Fitting a nanobody to a phage tail terminator protein

The surface this nanobody covers is made of two helical stretches and a loop on its target, a phage tail terminator family protein from Paenibacillus. Small and nonpolar residues lie beside charged ones. Every structure and binding effect described here is a computational prediction, not a measurement.

Target sequence: MTLKDVVQSLAHVLTAGIPEVPVHTEKQPGETEESYLLVQLAKSEQSRELHRRYKRTHSLEVQFVPGGADSRVSTYDMAERLYELLADFGTGDGLMPGAALAAQWQEDGRLLVQLTFTQIVWSPAGEEIKMGKLRQEGELKDGV

Starting nanobody sequence: EVQLVESGGGLVQAGGSLRLSCVASGITIGNRLMAWYRQPPGNERDWVATIGRSYTAYADSVKGRFTVSRDNAKNTLYLQMNSLEPEDTATYYCWDFRSQIWGQGTLVTVSS

Here is the predicted structure of the unmutated complex.
């Protein structure tokens, strides 16, 4: 699973769980009057654990940028929704704990939710398929 | 096996009301993130309403007219639709986020 795939996976979860708010992965030009969510990879680290096993630690940021119709109170509601929605992000096939989540409010009124989570990556002979396969199964095999 | 079965659709006059039901089996709906979608004839599926553990959210076109709720004793999700308009004519679908399962849909026709 690439760094781009991590960002896109989070963007897809947000789109499905909060369908009334547009989700972007790049900063929007200029000012907008509508609220939106922005997903960005803030940090990624990789360290070798043993042989072909590597540990990646990712820090992603989800920003809720309130539009003119939204208030500070609505950002509290959004934080609760994001906590509920993202609690299990990064668990994959159940081998990893979910993301650690932290909400902060910025000076300009936007809500920032930081997600930190870990994935195990194997060199190409071992585990390259598992994360991709899990996502495809969730999209293609819906309960039969 | 997870199943969602919608019912309660039918023909109704503009200004009327309907309550849709979505009965779940194979899962306990509890506090799960669930939603109603609708597909107008010849169009794509549009989001209508979402219910989570501590919140509800609605599409702008239905705010103030539609209410999503659930009854955990009956394992059933509801959509109360008031002040119906011809533009609300669609097949309505229940959806569960965690399982990604859709129901079969129930047709609502609002005549003018």
């Amino acid at each position: 699973m690439t760094l781009k795939d991590v960002v896109q996976s989070l963007a897809h979860v947000l789109t499905a769980g909060i369908p009334e708010v547009p989700v972007h992965t790049e900063k929007q030009p200029g000012e907008t009057e509508e609220s939106y969510l922005l997903v960005q990879l803030a940090k990624s680290e990789q360290s070798r654990e043993l042989h072909r096993r590597y540990k990646r630690t990712h820090s992603l940021e989800v920003q809720f940028v309130p539009g003119g119709a939204d208030s500070r109170v609505s950002t509290y509601d959004m934080a609760e929704r994001l906590y509920e929605l993202l609690a299990d992000f990064g668990t994959g096939d159940g081998l990893m704990p979910g993301a650690a989540l932290a909400a902060q409010w910025q000076e300009d009124g936007r809500l920032l939710v930081q997600l930190t989570f870990t994935q195990i990556v194997w060199s190409p002979a071992g585990e390259e398929i598992k994360m991709g396969k899990l996502r495809q199964e969730g999209e293609l095999k819906d309960g039969v | 096996e997870v199943q969602l079965v919608e019912s309660g659709g039918g023909l109704v006059q503009a200004g009327g009301s309907l309550r849709l039901s979505c009965v779940a089996s194979g899962i306990t709906i509890g506090n799960r993130l669930m939603a109603w979608y609708r597909q107008p004839p010849g169009n794509e599926r549009d989001w209508v309403a979402t219910i989570g553990r501590s919140y509800t959210a609605y599409a702008d076109s239905v705010k103030g007219r539609f209410t999503v709720s659930r009854d955990n004793a009956k394992n059933t999700l509801y959509l109360q639709m008031n002040s119906l308009e011809p533009e609300d004519t669609a097949t309505y679908y229940c959806w569960d986020f965690r399982s990604q399962i859709w129901g079969q849909g129930t047709l609502v026709t609002v005549s003018s």

Numbering runs sequentially along each chain, without an antibody scheme. At the start, the binder's CDR1 loop rests Leu33 on target Gly17, and its framework Trp47 covers target Pro19 and Glu20. In CDR2, Arg53 meets target Glu84 and Tyr55 meets target Arg81. In CDR3, Trp95 and Phe97 share target Ala16.

The first design changes binder Gly52 and Arg53 to Asn. The glycine only grazes target Glu84, while the arginine lies against it and makes a backbone hydrogen bond to it. With these changes, predicted affinity falls. The binder has no convincing placement, and the loss cannot be assigned to either change alone.

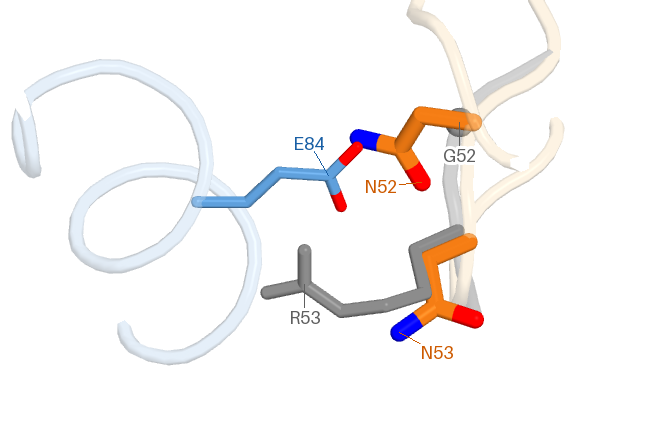
Gly52 and Arg53 to Asn on the earlier pose near target Glu84, with old side chains gray, new ones orange and target residues blue. Dashes in these pictures mark polar contacts in a single prediction; the discussion ignores those that don't recur across predictions.

Again from the start, the binder takes Tyr55 to Trp, Ala57 to Val and Gln100 to Glu. Tyr55 leans on target Arg81, Ala57 brushes target Glu20 and Arg81, and Gln100 in CDR3 hardly reaches target Gly138. Together these changes are expected to raise affinity, making this the best design so far. Trp55 keeps the Arg81 contact and adds packing and a hydrogen bond with target Glu84. Val57 settles against Glu20, while Glu100 has no lasting contact. A closer CDR2 fit probably helps, though no change is isolated.

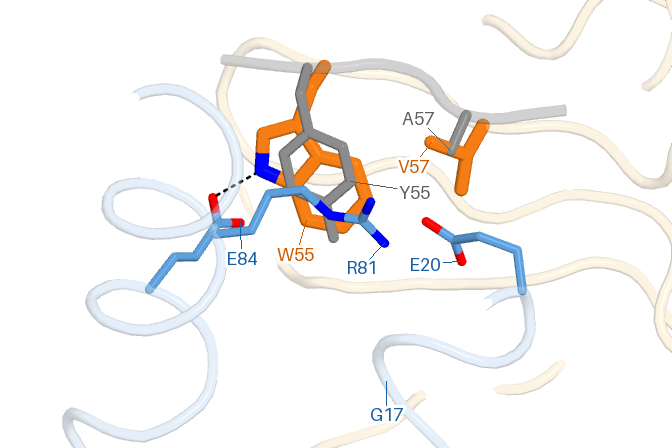
Tyr55 to Trp and Ala57 to Val, with target Gly17, Glu20, Arg81 and Glu84.

Building on that, the next design changes binder Gly52, at the fringe of target Glu84, to Arg. The bottom line is much poorer predicted binding, with no reliable bound arrangement. Arginine could pair with glutamate, but this spot may lack room for a side chain or need glycine's backbone flexibility.

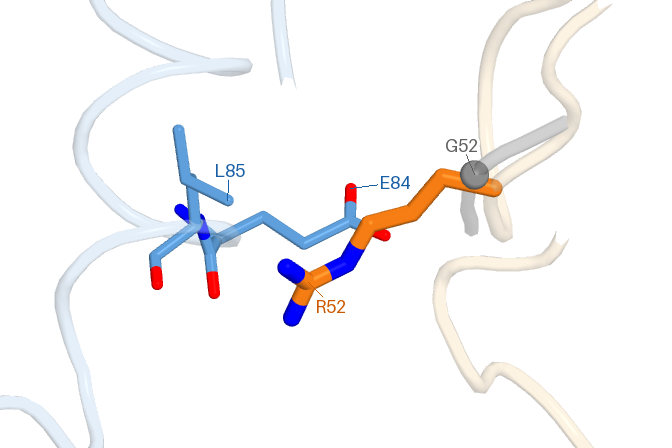
Gly52 to Arg on the earlier pose, with target Glu84 and Leu85.

Binder Val57, which rests on target Glu20, is changed to Phe. Under this change, computed affinity goes down sharply. No dependable pose emerges, and a plausible reason is that the ring is too large for the space valine occupies.

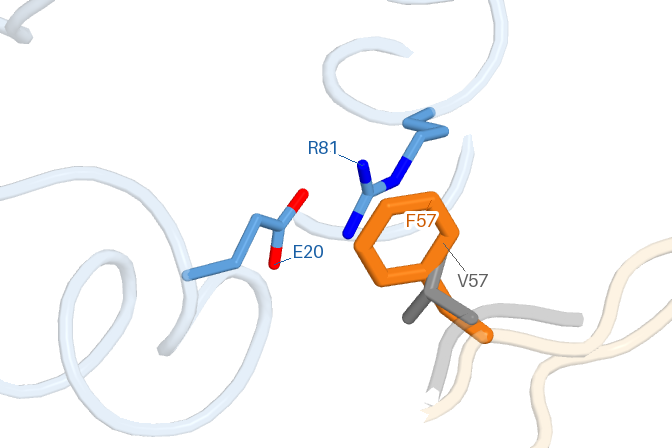
Val57 to Phe, with target Glu20 and Arg81.

Another design changes binder Leu33 and Arg53 to Tyr. Leu33 here skims target Gly17 and Leu85, and Arg53 has its packing and backbone hydrogen bond with target Glu84. According to the prediction, the pair makes the binder far worse at holding the target. Its placement is uncertain, so crowding by the new rings is only a guess.

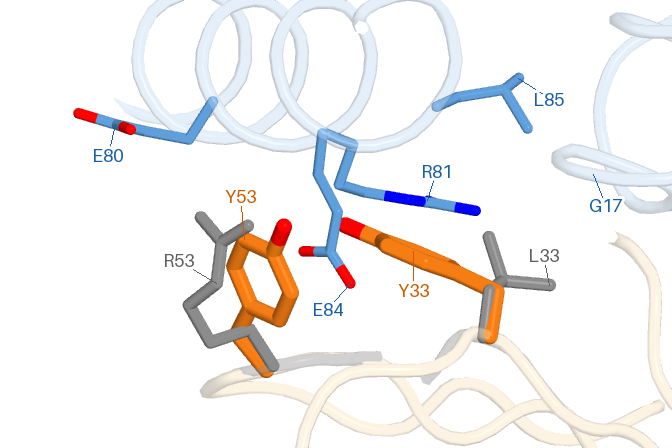
Leu33 and Arg53 to Tyr on the earlier pose, with target Gly17, Glu80, Arg81, Glu84 and Leu85.

Binder Val57 to Asn puts a polar amide where valine touches target Glu20. With this modification, predicted affinity falls steeply, and the binder finds no clear seat. Asparagine is close to valine in size, which suggests that nonpolar character matters here too. Even glutamate has a hydrocarbon stretch for valine to lie against.

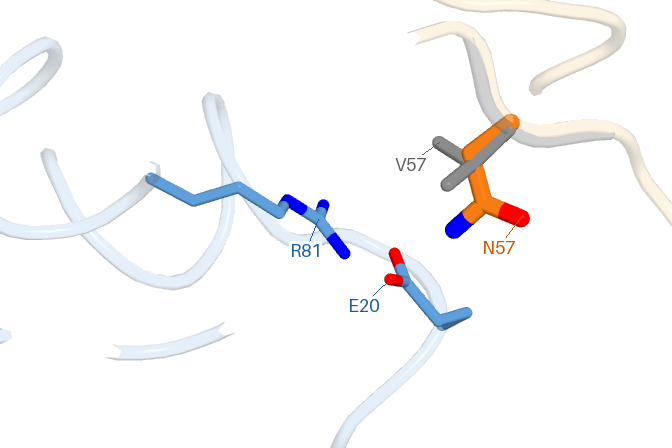
Val57 to Asn on the earlier pose, with target Glu20 and Arg81.

Next come binder Thr50 to Val and Phe97 to Ile. Thr50, in CDR2, lightly touches target Gly17 and Pro19, while Phe97 covers target Val13, Ala16 and Leu85. The pair is expected to raise affinity, and both changes join the best design so far. Val50 presses on Pro19, and Ile97 keeps only Ala16. Elsewhere, binder Leu33 now lies against target Glu84 and Leu85, and binder Arg98 forms a salt bridge with target Asp88. Losing a hydroxyl and a bulky ring may together let the binder settle more snugly.

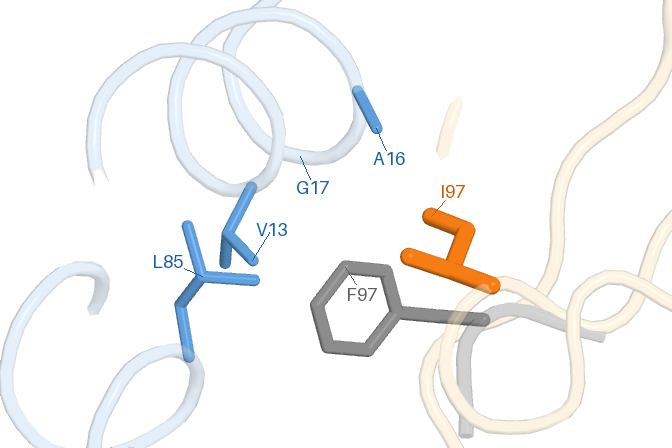
Phe97 to Ile, with target Val13, Ala16, Gly17 and Leu85.

From there, the binder takes Val50 to Ala and Arg53 to Leu. The valine sits on target Pro19, and the arginine has a backbone hydrogen bond to target Glu84. The computed verdict is far poorer binding, without a trustworthy pose. Shortening the Pro19 contact and removing a positive charge near Glu84 could both contribute.

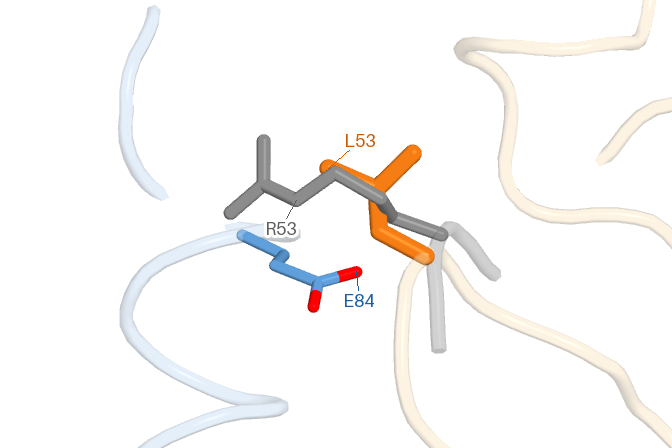
Arg53 to Leu, with target Glu84.

The following design combines binder Leu33 to Val, Gly52 to Lys and Ile97 to Val. Leu33 contacts target Glu84 and Leu85, Gly52 just reaches Glu84, and Ile97 rests on target Ala16. Under these changes, modelled affinity goes down a long way, and the bound geometry is unresolved. Lysine is a suspect, given the earlier result with arginine there, but the effects are mixed together.

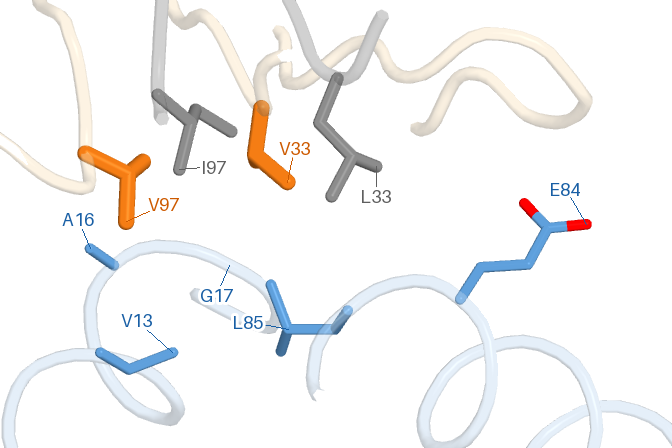
Ile97 and Leu33 to Val, with target Val13, Ala16, Gly17, Glu84 and Leu85.

Binder Ile97 to Val now comes alone, trimming the side chain on target Ala16. According to the prediction, the binder is about as good at holding the target, and the best design so far keeps isoleucine. Val97 still reaches Ala16, so the extra methyl group seems dispensable. That points toward positions 33 and 52 for the preceding loss.

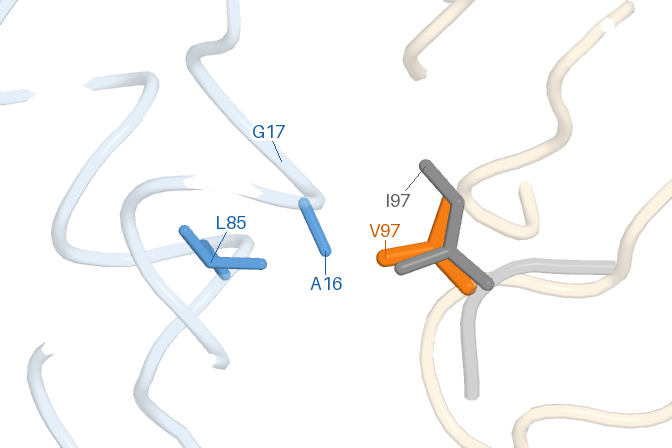
Ile97 to Val, with target Ala16, Gly17 and Leu85.

Binder Val57 to Asn returns in a setting where the valine touches both Glu20 and Arg81 of the target. With this change, predicted affinity falls heavily, again with no credible placement. The likely problem is the same: an amide gives up contact with water at a spot better suited to hydrocarbon.

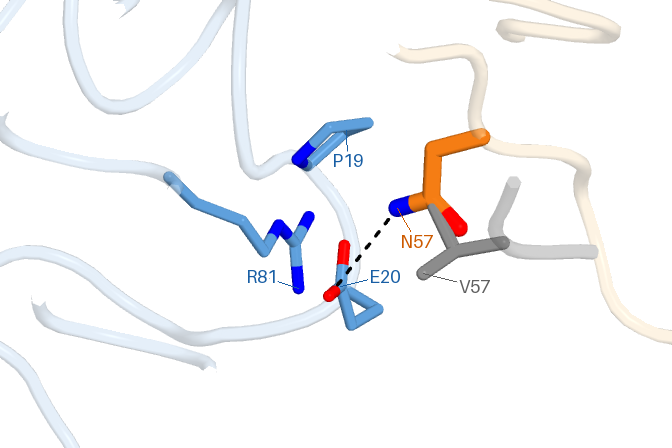
Val57 to Asn, with target Pro19, Glu20 and Arg81.

The binder next takes Ser54 to Gly, Trp55 to Tyr and Arg98 to Asn. Ser54 has no regular partner, Trp55 lies on target Arg81 and hydrogen bonds to target Glu84, and Arg98 pairs with target Asp88. These changes are expected to lower affinity greatly. There is no firm pose to inspect, but the missing indole, the lost charge and a looser CDR2 could each matter.

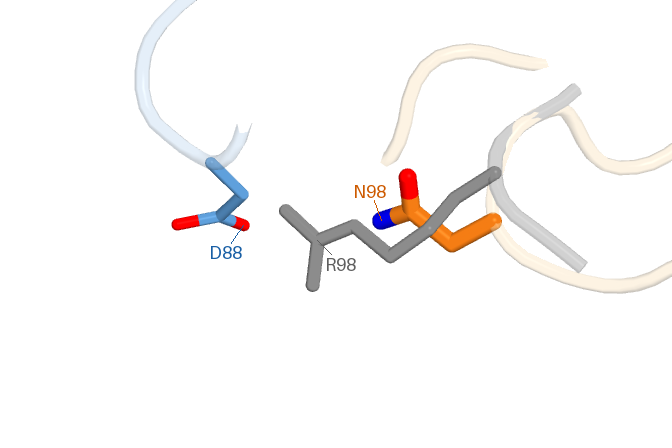
Arg98 to Asn on the earlier pose, with target Asp88.

Another design pairs binder Leu33 to Tyr with Trp55 to Gln. The leucine touches target Glu84 and Leu85, and the tryptophan spans target Arg81 and Glu84. The bottom line is much poorer predicted binding. Tyr33 keeps leucine's contacts, and both it and binder Ser54 gain hydrogen bonding to Glu84. Gln55 stays on Arg81 but loses the bond to Glu84. The contacts do not readily explain so large a drop, though new hydrogen bonds may be poor compensation for tryptophan's broad surface.

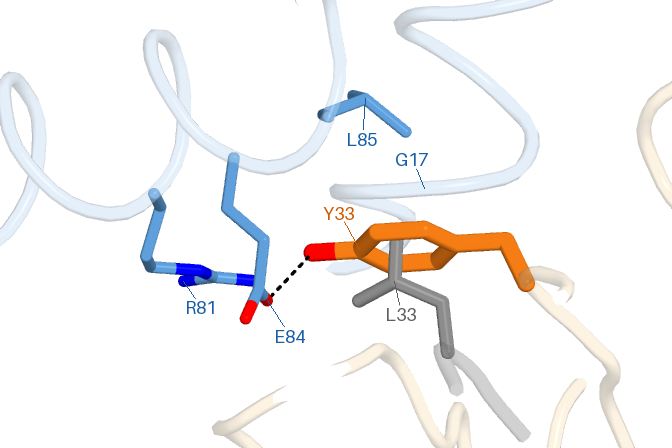
Leu33 to Tyr, with target Gly17, Arg81, Glu84 and Leu85.

Binder Leu33 to Ser puts a small polar side chain where leucine meets target Glu84 and Leu85. Under this change, computed affinity goes down. Ser33 scarcely reaches either residue, and added packing by binder Arg53 on Glu84 and binder Arg98 on target Asp88 does not compensate. The position appears to need some nonpolar bulk.

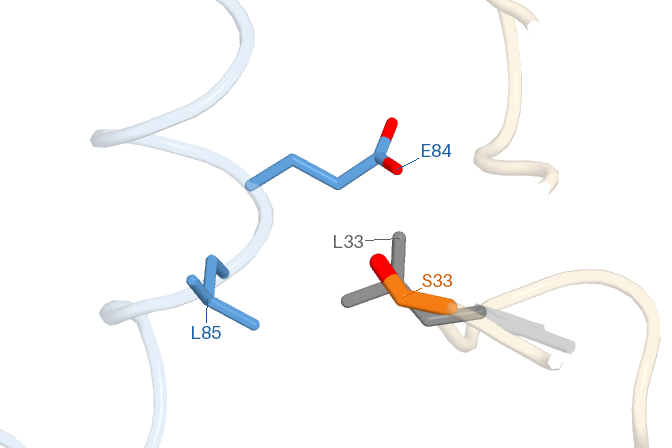
Leu33 to Ser, with target Glu84 and Leu85.

Binder Arg98, the salt bridge partner of target Asp88, is changed to Glu. According to the prediction, this makes the binder worse at holding the target. Glu98 places a negative charge near the negative Asp88, so an attraction has probably become a repulsion.

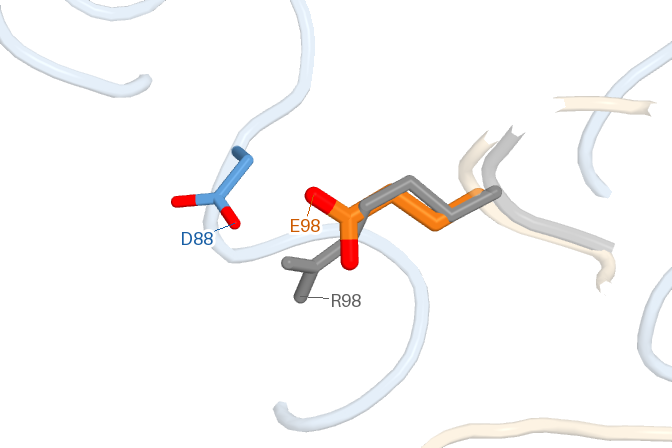
Arg98 to Glu, with target Asp88.

Binder Leu33 to Ile moves the branch point of the side chain lying on target Glu84 and Leu85. With this modification, predicted affinity rises, and this becomes the best design so far. Ile33 touches the same residues, while binder Arg98 adds packing against target Asp88. A subtly better shape is the likely reason, since the serine design also gains that Arg98 contact yet fares worse.

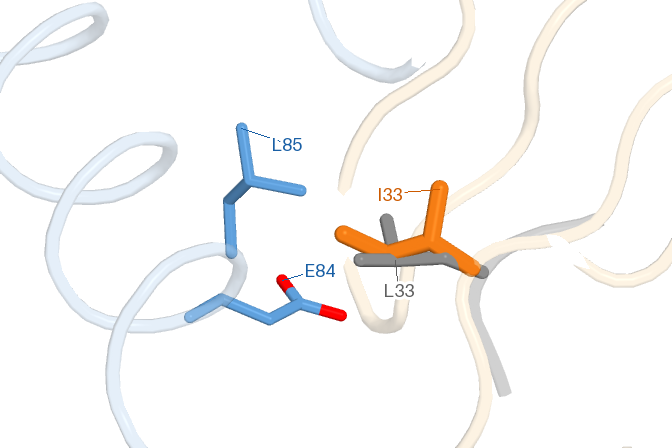
Leu33 to Ile, with target Glu84 and Leu85.

On that background, the binder takes Val50 to Trp, Gly52 to Asn and Ile97 to Leu. Val50 rests on target Pro19, Gly52 grazes target Glu84, and Ile97 meets target Ala16. The combination is expected to lower affinity severely and yields no well-defined complex. Crowding at positions 50 and 52 is plausible, although none of these changes is tested alone.

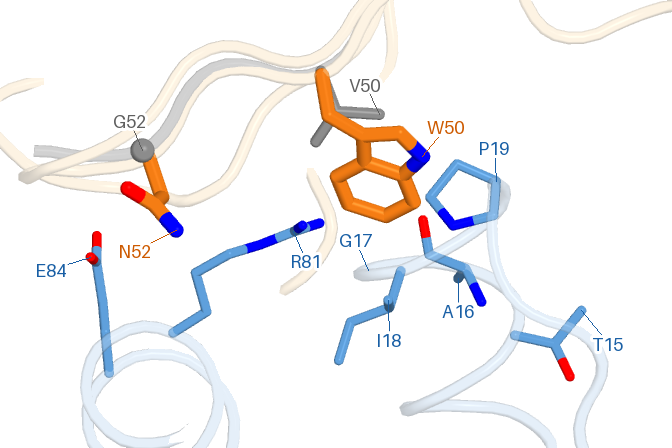
Val50 to Trp and Gly52 to Asn on the earlier pose, with target Thr15 through Pro19, Arg81 and Glu84.

Binder Arg53, with its packing and backbone hydrogen bond at target Glu84, is changed to Tyr by itself. The computed verdict is poorer binding. Tyr53 preserves both interactions, binder Trp55 adds packing on Glu84, and binder Glu100 gains a hydrogen bond to target His12. These contacts do not explain the decline, which may reflect losing a positive charge beside the glutamate.

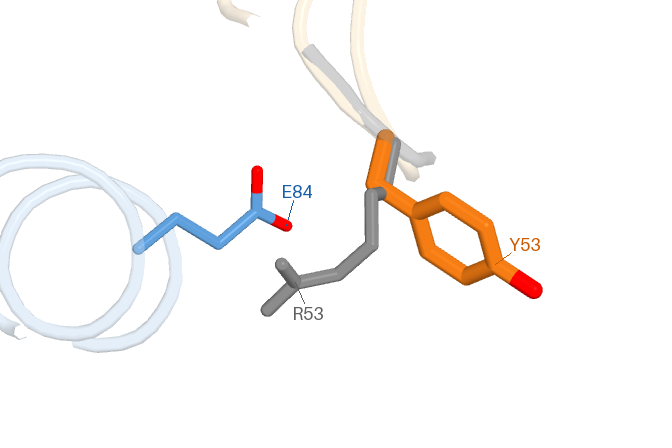
Arg53 to Tyr, with target Glu84.

The best design overall carries Leu33 to Ile, Thr50 to Val, Tyr55 to Trp, Ala57 to Val, Phe97 to Ile and Gln100 to Glu. It is predicted to bind far better than the starting nanobody, and its interface is modelled with confidence.

Final nanobody sequence: EVQLVESGGGLVQAGGSLRLSCVASGITIGNRIMAWYRQPPGNERDWVAVIGRSWTVYADSVKGRFTVSRDNAKNTLYLQMNSLEPEDTATYYCWDIRSEIWGQGTLVTVSS

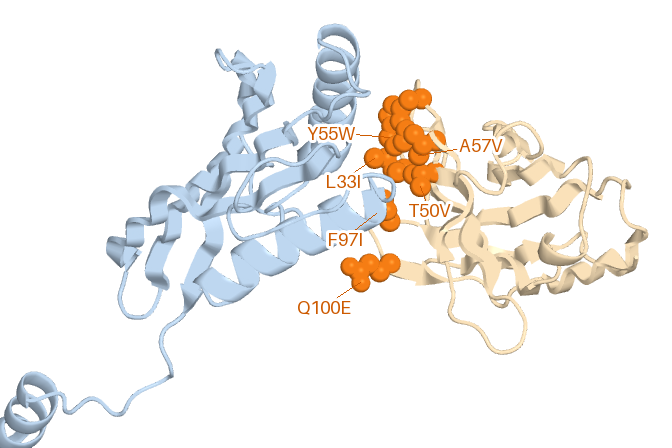
The whole final complex, with the target pale blue, the binder pale orange and the side chains that differ from the start as orange spheres.

Against this target, the predictions favor compact, branched, nonpolar side chains on the binder: Ile33 on target Glu84 and Leu85, Val50 on target Pro19, Val57 on target Glu20, and Ile or Val at position 97 on target Ala16. Around them, they favor binder Trp55 lying on target Arg81 and hydrogen bonding to Glu84, with binder Arg53 and Arg98 facing the target's acidic Glu84 and Asp88. Support for Val50 and Trp55 comes only from combined changes. Binder Trp47 and Trp95 also carry the interface but are never varied.

The predictions argue for keeping binder Gly52, and against a large ring or an amide at 57, serine at 33, tyrosine at 53 and a negative charge at 98. On this surface, they favor close fit and complementary charge over simply adding bulk or hydrogen bonds.